# Refining an antibody against 7,8-dihydroneopterin aldolase

The target is 7,8-dihydroneopterin aldolase from Microbacteriaceae: MSGDPGAAPAHARPADAPLDSIRVTGLRAFAHHGVFEHERVDGQEFVIDVEVRLPLGPAAGGDDLERTVHYGELSEAVVEAVRRDPVDLIETVAERIAGVALGFPAVHETVVTVHKPSAPIPVPFDDVAVTITRRRAPAAPAAGAAAPTIPATTPGGSE

The starting antibody Fv, numbered sequentially along each chain: VH: EVQLVESGGGLVKPGGSLRLSCAASGFDFSLYAMHWVRQTPEKRLEWVATIIHDGSDTYFPDSVKGRFTISRDNAKNSLYLQMNSLRAEDTAVYYCARRPFNRNYNDEYDREVWGQGTTVTVSS VL: DIVMTQTPLSLSVTPGQPASISCKSSQRLSEYYDVILLNWYLQKPGQSPQLLIYYASVRASGVPDRFSGSGSGTDFTLKISRVEAEDVGVYYCMQFLKFPYTFGGGTKVEIK

Predicted structure:
Amino acid sequence: MSGDPGAAPAHARPADAPLDSIRVTGLRAFAHHGVFEHERVDGQEFVIDVEVRLPLGPAAGGDDLERTVHYGELSEAVVEAVRRDPVDLIETVAERIAGVALGFPAVHETVVTVHKPSAPIPVPFDDVAVTITRRRAPAAPAAGAAAPTIPATTPGGSE
Amino acid sequence: EVQLVESGGGLVKPGGSLRLSCAASGFDFSLYAMHWVRQTPEKRLEWVATIIHDGSDTYFPDSVKGRFTISRDNAKNSLYLQMNSLRAEDTAVYYCARRPFNRNYNDEYDREVWGQGTTVTVSS
Amino acid sequence: DIVMTQTPLSLSVTPGQPASISCKSSQRLSEYYDVILLNWYLQKPGQSPQLLIYYASVRASGVPDRFSGSGSGTDFTLKISRVEAEDVGVYYCMQFLKFPYTFGGGTKVEIK
Repeated sequence: MSGDPGAAPAHARPADAPLDSIRVTGLRAFAHHGVFEHERVDGQEFVIDVEVRLPLGPAAGGDDLERTVHYGELSEAVVEAVRRDPVDLIETVAERIAGVALGFPAVHETVVTVHKPSAPIPVPFDDVAVTITRRRAPAAPAAGAAAPTIPATTPGGSE
Repeated sequence: EVQLVESGGGLVKPGGSLRLSCAASGFDFSLYAMHWVRQTPEKRLEWVATIIHDGSDTYFPDSVKGRFTISRDNAKNSLYLQMNSLRAEDTAVYYCARRPFNRNYNDEYDREVWGQGTTVTVSS
Repeated sequence: DIVMTQTPLSLSVTPGQPASISCKSSQRLSEYYDVILLNWYLQKPGQSPQLLIYYASVRASGVPDRFSGSGSGTDFTLKISRVEAEDVGVYYCMQFLKFPYTFGGGTKVEIK
């Protein structure tokens, strides 16, 4: 046994267990991101893969649309987010898409890939892409520890 | 096959107006910025108008700004150039062009596409 | 506007011999990542212009390897290693760094 007895356990709690996922691939959006003026004016096609991670058991168990993510709404929101407000870097586009995906309350984590197949690179190539992973921050157990507290309203009100 | 076909050229007097059309086929026209480029009798090429994919922004050089307008009808796959207050120096062959080439080298996606051109002559 | 100057204005070449066309810009055509925003076009007799080289040095699809582009800063060159009858026409450089996009004056290539 090589563990450090004073350290926290190396193994993740169940909250770190793999999640189920919904993946939409190949979303196409024509947009004007890039550092060059011709990119801002002429535009180019971007391709998005988005994966959202959440427990699917509750939705499937009750056949409940409200406990999952509507992949049609996700897809439309992602494409709209790519089309608006040109930026310089596809990394910035990826962050924006991750924010859209995490805006769906059921989503715990998202993996976003932004493809820029027409990037202005002066050699032949097939594709260039950025992939990011973003998680919803866990609720802090003592997030208000430094903040003033208001006494609980009643002891019997503990649920 | 990707095709662009211009029409509407002709002879017009100075100060007159003319409307050019460009019919697009073989690709999703609504995705692309479109351009008008002209070639003078001296064989010089000059960019004259750009419209982005949804028509919300347009661009012109100073030589035609205020006299030319560019528009598109994505439902009809059509591009237009309205030319007003025409001058002798506007005499040219006018091309429509799809400018961002696609770097995917498998077919038509990796090249710019230009139409065959339509001739505008401005003469008294 | 960025002025593009091509030389020579015309070029008469014996078949199988090399040709070289110069294009100079009034300012640098590279601002980010050393990407050169310059294209070369060929207009064959009776045809519309066709893209030949993009980003100064990358051949468009279907363009023979006897065509090559090079250059940096404000000086750019198109070379044809062995001119063939099908290469006859007018060659243009074009910058697309800034609007308005501008072309060189053209270089007519003929076979002697």

Every structure and binding outcome here is computed, and none comes from an experiment.

## Variant 1

What happens with valine in place of heavy Ala33, tyrosine in place of heavy Arg99, valine in place of light Tyr32 and arginine in place of light Lys98?

Result: The calculation strongly disfavors this variant against the starting design, our reference, and finds no reliable pose. In the reference, heavy Arg99 forms a salt bridge with target Asp42, heavy Ala33 rests against that aspartate, and light Tyr32 covers target Val35 and Phe36. Losing both charge pairing and aromatic packing plausibly contributes.

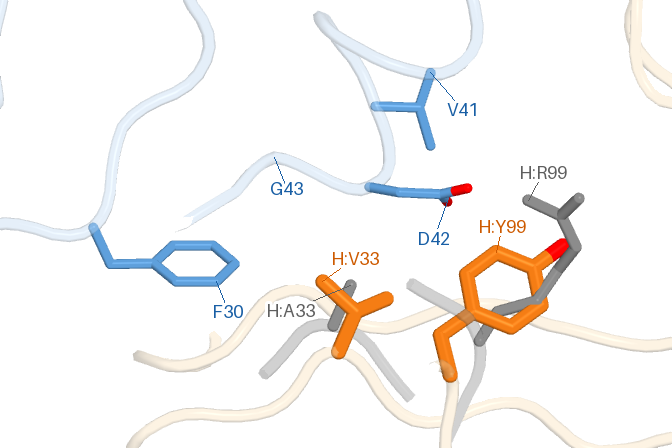
Heavy Val33 and Tyr99 are shown with target Val41 and Asp42, with old side chains gray, new ones orange and target residues blue. The close-ups each come from a single predicted structure, whose polar contacts are dashed; only those that persist from model to model count as bonds in the text.

## Variant 2

How about valine in place of heavy Arg103, light Tyr33 and light Tyr55, with arginine in place of light Leu97?

Result: These changes are predicted to impair binding severely, so the reference stays. Light Tyr55 originally lies across target Pro120, Ile121 and Pro122, while heavy Arg103 meets target Ser118 and Phe125. Short valines may not reach these surfaces, though the new pose is too uncertain to tell.

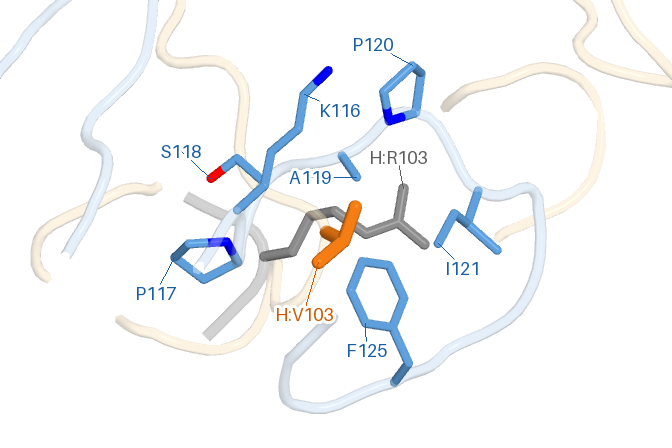
Heavy Val103 is overlaid on the reference pose with target Ser118 and Phe125.

## Variant 3

What comes of tyrosine in place of heavy Leu31, leucine in place of heavy Asn102 and serine in place of heavy Arg103?

Result: The set is predicted to be very damaging. In the reference, heavy Leu31 sits against target Phe30, and the other two positions, both in CDR-H3, lie near target Ser118. With no dependable model of the new contacts, the cause remains open.

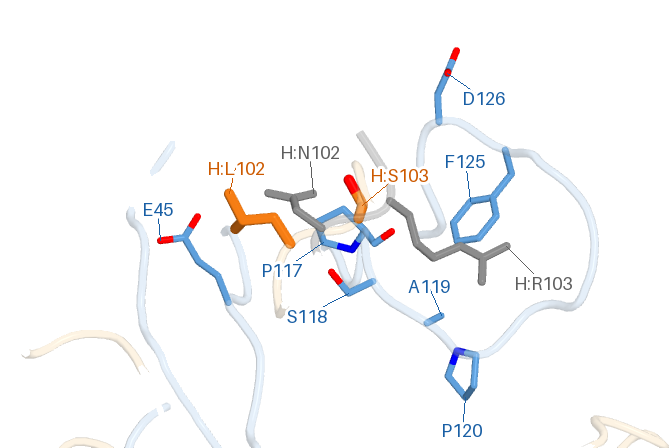
Heavy Leu102 and Ser103 appear with target Ser118 and Phe125.

## Variant 4

What follows from aspartate in place of heavy Ser56 and Asn104, lysine in place of light Tyr32 and tyrosine in place of light Phe96?

Result: Predicted binding is greatly impaired, and no convincing pose emerges. The heavy positions start with little or no contact, whereas light Tyr32 covers target Val35 and Phe36 and light Phe96 meets target His38. Lysine may suit that hydrophobic patch poorly, and heavy Asp104 could repel target Asp126.

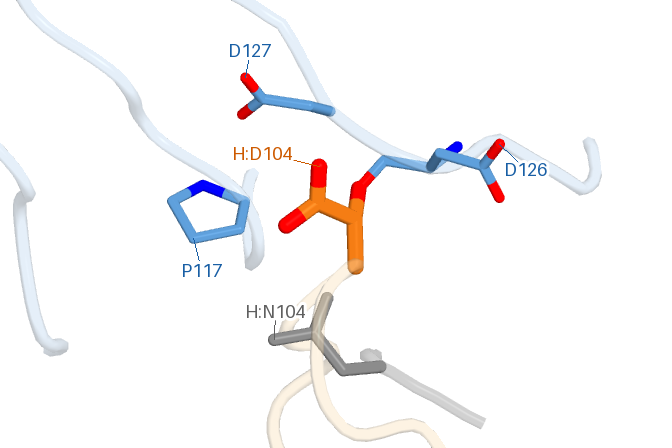
Heavy Asp104 is drawn with target Pro117, Asp126 and Asp127.

## Variant 5

How does the antibody fare with serine in place of heavy Tyr59, threonine in place of heavy Tyr105 and phenylalanine in place of light Tyr101?

Result: It is heavily disfavored by the calculation, which cannot place it reliably. Phenylalanine lacks the hydroxyl that lets light Tyr101 hydrogen-bond to target Asp42, and serine lacks the ring that heavy Tyr59 offers target Val41. Either loss could matter.

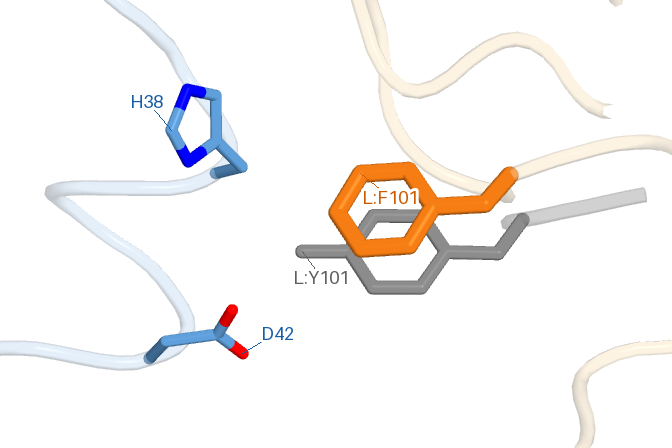
Light Phe101 is shown with target His38 and Asp42.

## Variant 6

What about isoleucine in place of heavy Arg103, with phenylalanine in place of heavy Asn104 and light Val35?

Result: The prediction is severe damage to binding. Light Val35 fits against target Phe36 and Pro120 in the reference, where a bulky ring might crowd its neighbors. CDR-H3 also loses two polar side chains, but the uncertain pose cannot distinguish these effects.

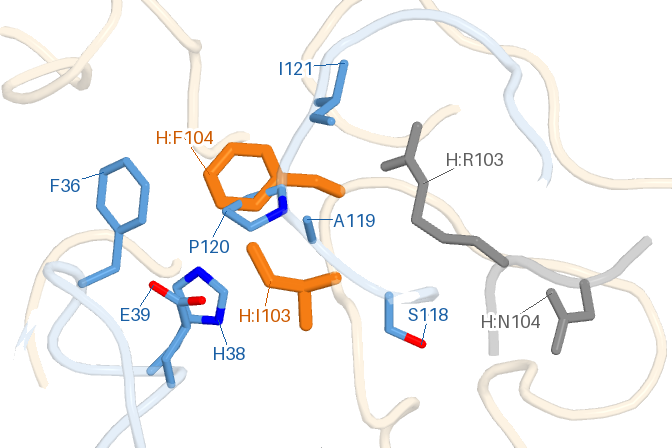
Heavy Ile103 and Phe104 are overlaid on the reference pose with target Ser118 and Pro120.

## Variant 7

What is the effect of valine in place of heavy Ile52, aspartate in place of heavy Asn102, tyrosine in place of heavy Arg103 and isoleucine in place of light Leu37?

Result: The calculation disfavors the combination by a wide margin. Heavy Ile52 originally contacts target His32, and light Leu37 contacts target Phe36 and His38. Even conservative changes might loosen that fit, although there is no trustworthy pose to explain the drop.

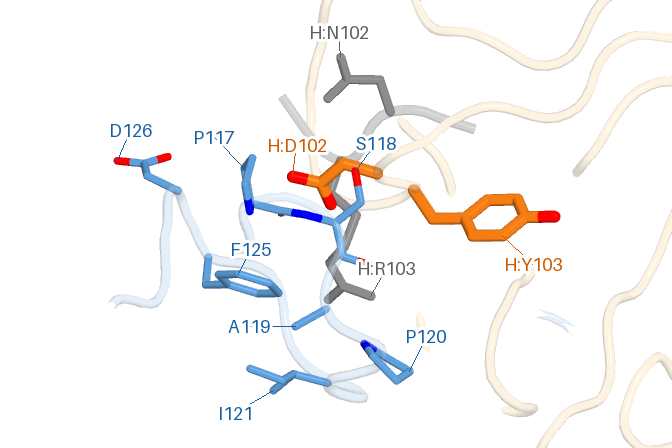
Heavy Asp102 and Tyr103 are laid onto the reference pose with target Ser118 and Phe125.

## Variant 8

What happens with arginine in place of heavy Ala33, asparagine in place of heavy Pro100 and methionine in place of heavy Tyr105?

Result: Together they are predicted to be highly damaging, leaving the pose unresolved. Heavy Ala33 and Pro100 both nestle against target Asp42 in the reference. Arginine offers a complementary charge, but may be too large for alanine's space.

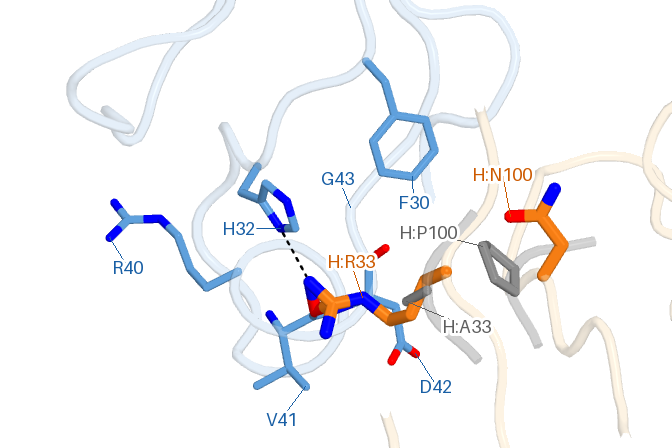
Heavy Arg33 and Asn100 appear with target Val41 and Asp42.

## Variant 9

How about leucine in place of heavy Thr50, phenylalanine in place of heavy Tyr59, aspartate in place of heavy Arg103 and valine in place of light Tyr32?

Result: This variant is predicted to impair binding sharply and has no credible pose. It removes the light-chain ring covering target Val35 and Phe36, and reverses a CDR-H3 charge at a site rich in acidic residues. Both are plausible liabilities.

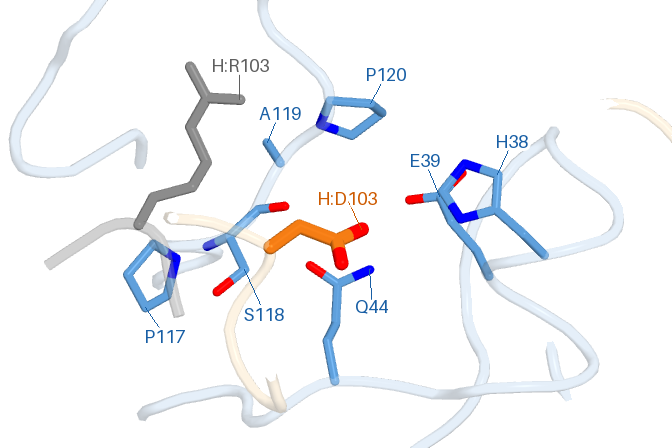
Heavy Asp103 is overlaid on the reference pose with target His38, Glu39 and Ser118.

## Variant 10

What comes of alanine in place of heavy Tyr105 and light Val35, with phenylalanine in place of light Tyr55?

Result: The changes are strongly disfavored by the calculation, so the starting design remains the reference. Each removes atoms, including from light Val35 against target Phe36 and light Tyr55 against target Pro120 to Pro122. Thinner packing may be responsible, but no reliable pose confirms it.

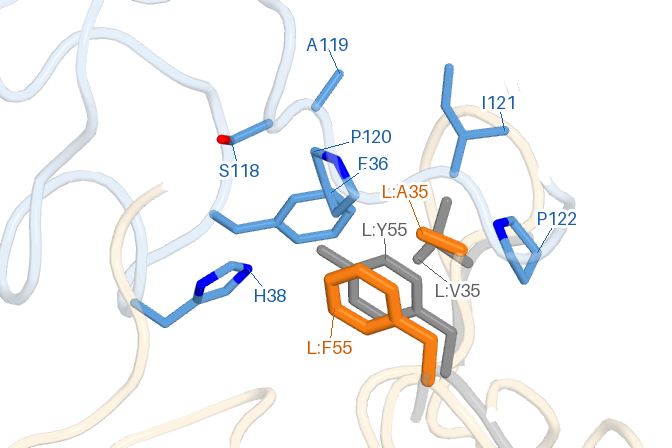
Light Ala35 and Phe55 are drawn with target Phe36, Pro120 and Pro122.

## Variant 11

What follows from asparagine in place of heavy His53, histidine in place of heavy Phe101 and aspartate in place of heavy Asn102?

Result: The trio is predicted to improve binding, and all three changes enter the new reference. Heavy Asn53 keeps the contact with target Phe30 and adds a hydrogen bond to target His32. The other two positions previously just grazed target Ser118. Now heavy His101 rests on target Phe30, while heavy Asp102 hydrogen-bonds to target His38 and meets target Pro120.

These gains appear to outweigh the costs, though no single change can be credited. Heavy Asp102 sits near the like charge of target Glu39, heavy His35 loses its hydrogen bond to target Asp42, and heavy Pro100 loses its packing there.

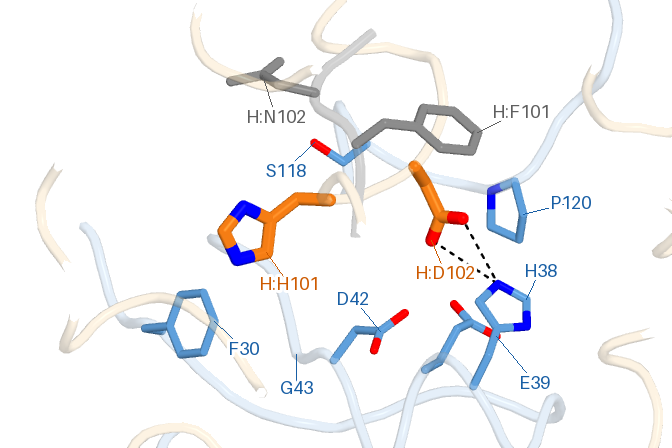
Heavy His101 and Asp102 are shown with target Phe30, His38, Glu39 and Pro120.

## Variant 12

What about glycine in place of heavy Asn53, serine in place of heavy Arg103 and methionine in place of heavy Asn104?

Result: Against the new reference, this is predicted to be very damaging, with no settled pose. Heavy Arg103 and Asn104 only brush the target beforehand. Suspicion therefore falls on glycine, which has no side chain to engage target Phe30 and His32, although altered loop shape could also contribute.

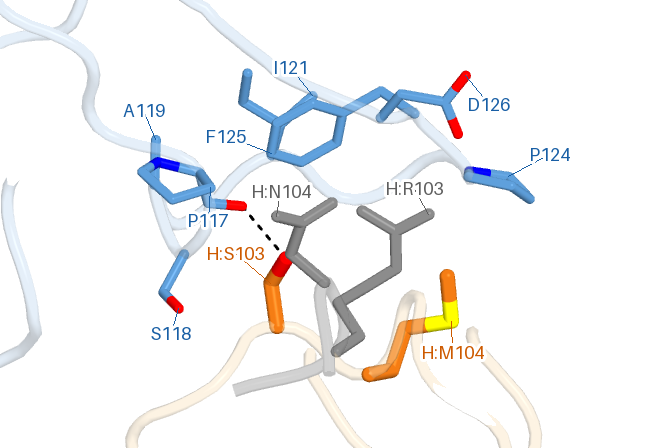
Heavy Ser103 and Met104 appear with target Ser118, Ala119 and Phe125.

## Variant 13

How does the antibody fare with tyrosine in place of heavy Asn53 and Arg103, phenylalanine in place of heavy His101 and asparagine in place of heavy Asp102?

Result: The calculation strongly disfavors it and yields no dependable complex. Two changes restore starting residues, and a large ring replaces the asparagine bonded to target His32. This probably dismantles the arrangement gained in variant 11.

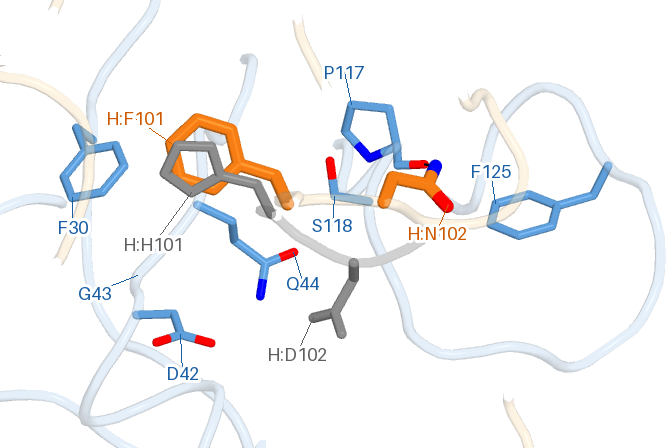
Heavy Phe101 and Asn102 are drawn with target Phe30, Asp42 and Ser118.

## Variant 14

What is the effect of glycine in place of heavy Ile52, tryptophan in place of heavy Arg103 and isoleucine in place of heavy Asn104?

Result: Binding is predicted to be badly impaired, and the pose becomes uncertain. Heavy Ile52 spans target His32 and Val41 in the reference, so glycine could leave a gap. The hydrophobic additions to CDR-H3 may carry their own cost.

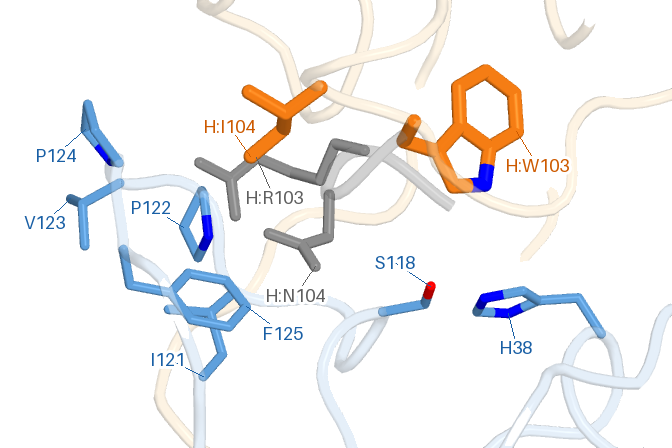
Heavy Trp103 and Ile104 are laid onto the reference pose with target Ile121 and Phe125.

## Variant 15

What happens with threonine in place of heavy His101, phenylalanine in place of heavy Asn104 and light Val35, and tyrosine in place of light Phe96?

Result: The set is predicted to be severely damaging. It removes a ring from target Phe30 and enlarges the light-chain residues facing target Phe36 and His38. Both light changes also occur in earlier disfavored variants, suggesting limited room, but no reliable pose shows a clash.

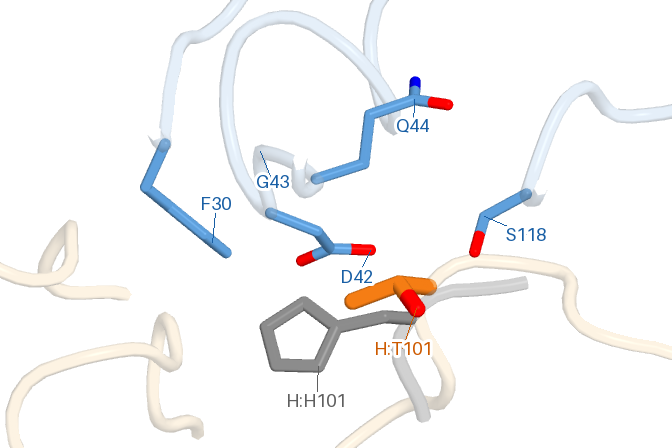
Heavy Thr101 is shown with target Phe30 and Asp42.

## Variant 16

How about methionine in place of heavy Arg99, asparagine in place of heavy Asp102 and tyrosine in place of heavy Arg103?

Result: The variant is disfavored by the calculation, though less drastically, and the reference holds. The pose shifts, and heavy Met99 only skims target Asp42 where arginine made a salt bridge. Heavy Asn102 trades the hydrogen bond to target His38 for bonds to target Ser118 and the Pro117 backbone, which seemingly cannot offset the lost charge pair.

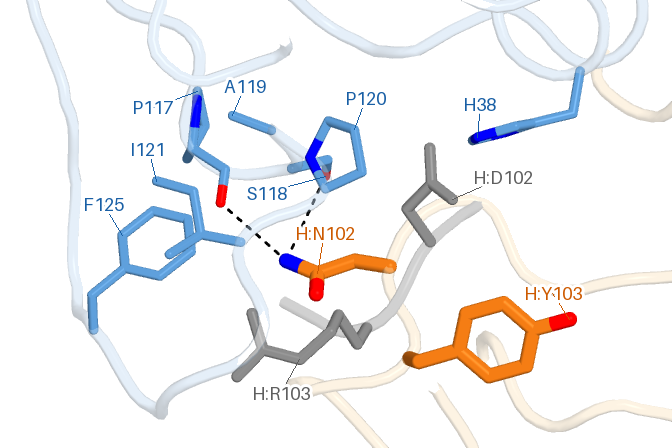
Heavy Asn102 and Tyr103 appear with target His38, Pro117 and Ser118.

## Variant 17

What comes of tyrosine in place of heavy Arg103, lysine in place of heavy Tyr109, isoleucine in place of light Leu37 and methionine in place of light Phe99?

Result: The combination is predicted to be advantageous, and all four changes are kept. Light Met99 retains a backbone hydrogen bond to target Glu37 and adds packing against it, perhaps helped by its flexibility. Light Ile37 preserves the contacts with target Phe36 and His38.

Neither new heavy residue touches the target consistently, but their loop's contacts change. Heavy Asp102 leaves target His38 and Pro120 to hydrogen-bond with target Ser118, and heavy Asn104 bonds to the backbone of target Ile121. Some of the benefit may therefore be indirect.

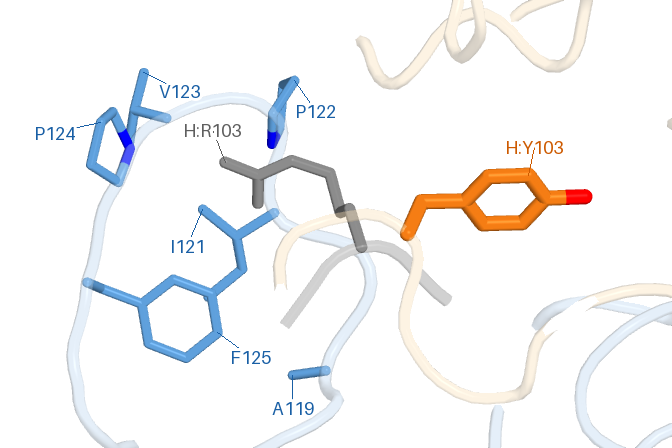
Heavy Tyr103 is drawn with target Ala119, Ile121 and Phe125.

## What this target asks of a binder

Variant 17 is the best design overall, strongly favored over the start by the calculation, with a moderately confident predicted interface.

Its sequence: VH: EVQLVESGGGLVKPGGSLRLSCAASGFDFSLYAMHWVRQTPEKRLEWVATIINDGSDTYFPDSVKGRFTISRDNAKNSLYLQMNSLRAEDTAVYYCARRPHDYNYNDEKDREVWGQGTTVTVSS VL: DIVMTQTPLSLSVTPGQPASISCKSSQRLSEYYDVIILNWYLQKPGQSPQLLIYYASVRASGVPDRFSGSGSGTDFTLKISRVEAEDVGVYYCMQFLKMPYTFGGGTKVEIK

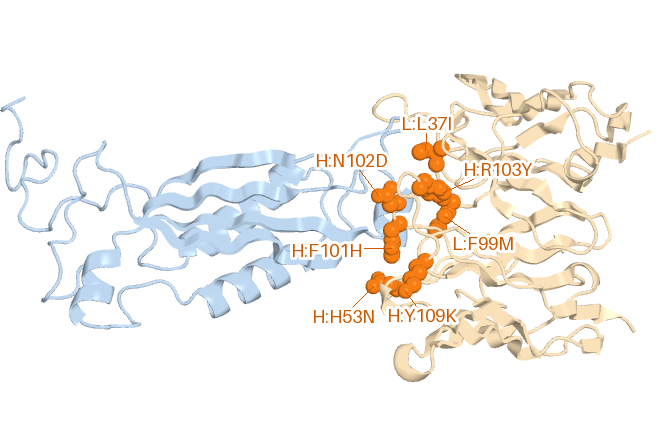
The final complex shows the target in pale blue and the antibody in pale orange, with changed side chains as orange spheres.

On the heavy chain, the predictions favor a positive charge, Arg99, opposite target Asp42. Around it, heavy Leu31 and His101 pack against target Phe30, while small Ala33 and aliphatic Ile52 meet target Val41. Short polar side chains supply hydrogen bonds: heavy Asn53 to target His32, heavy Asp102 to target Ser118 and heavy Asn104 to the target Ile121 backbone. Heavy His101 also bonds to the target Asp42 backbone.

On the light chain, they favor hydrophobic and aromatic coverage. Light Tyr32, Val35 and Ile37 surround target Phe36, light Tyr55 and Val58 meet target Pro122, light Phe96 rests on target His38, and light Met99 lies along target Glu37.

The predictions argue against removing the salt bridge, shrinking the contacting light-chain tyrosines, or adding bulk at heavy Ala33 or light Val35. Because every change comes in a group, these preferences are inferences and depend on context: heavy Asp102, heavy Tyr103 and light Ile37 appear together in both the strongly disfavored variant 7 and the best design.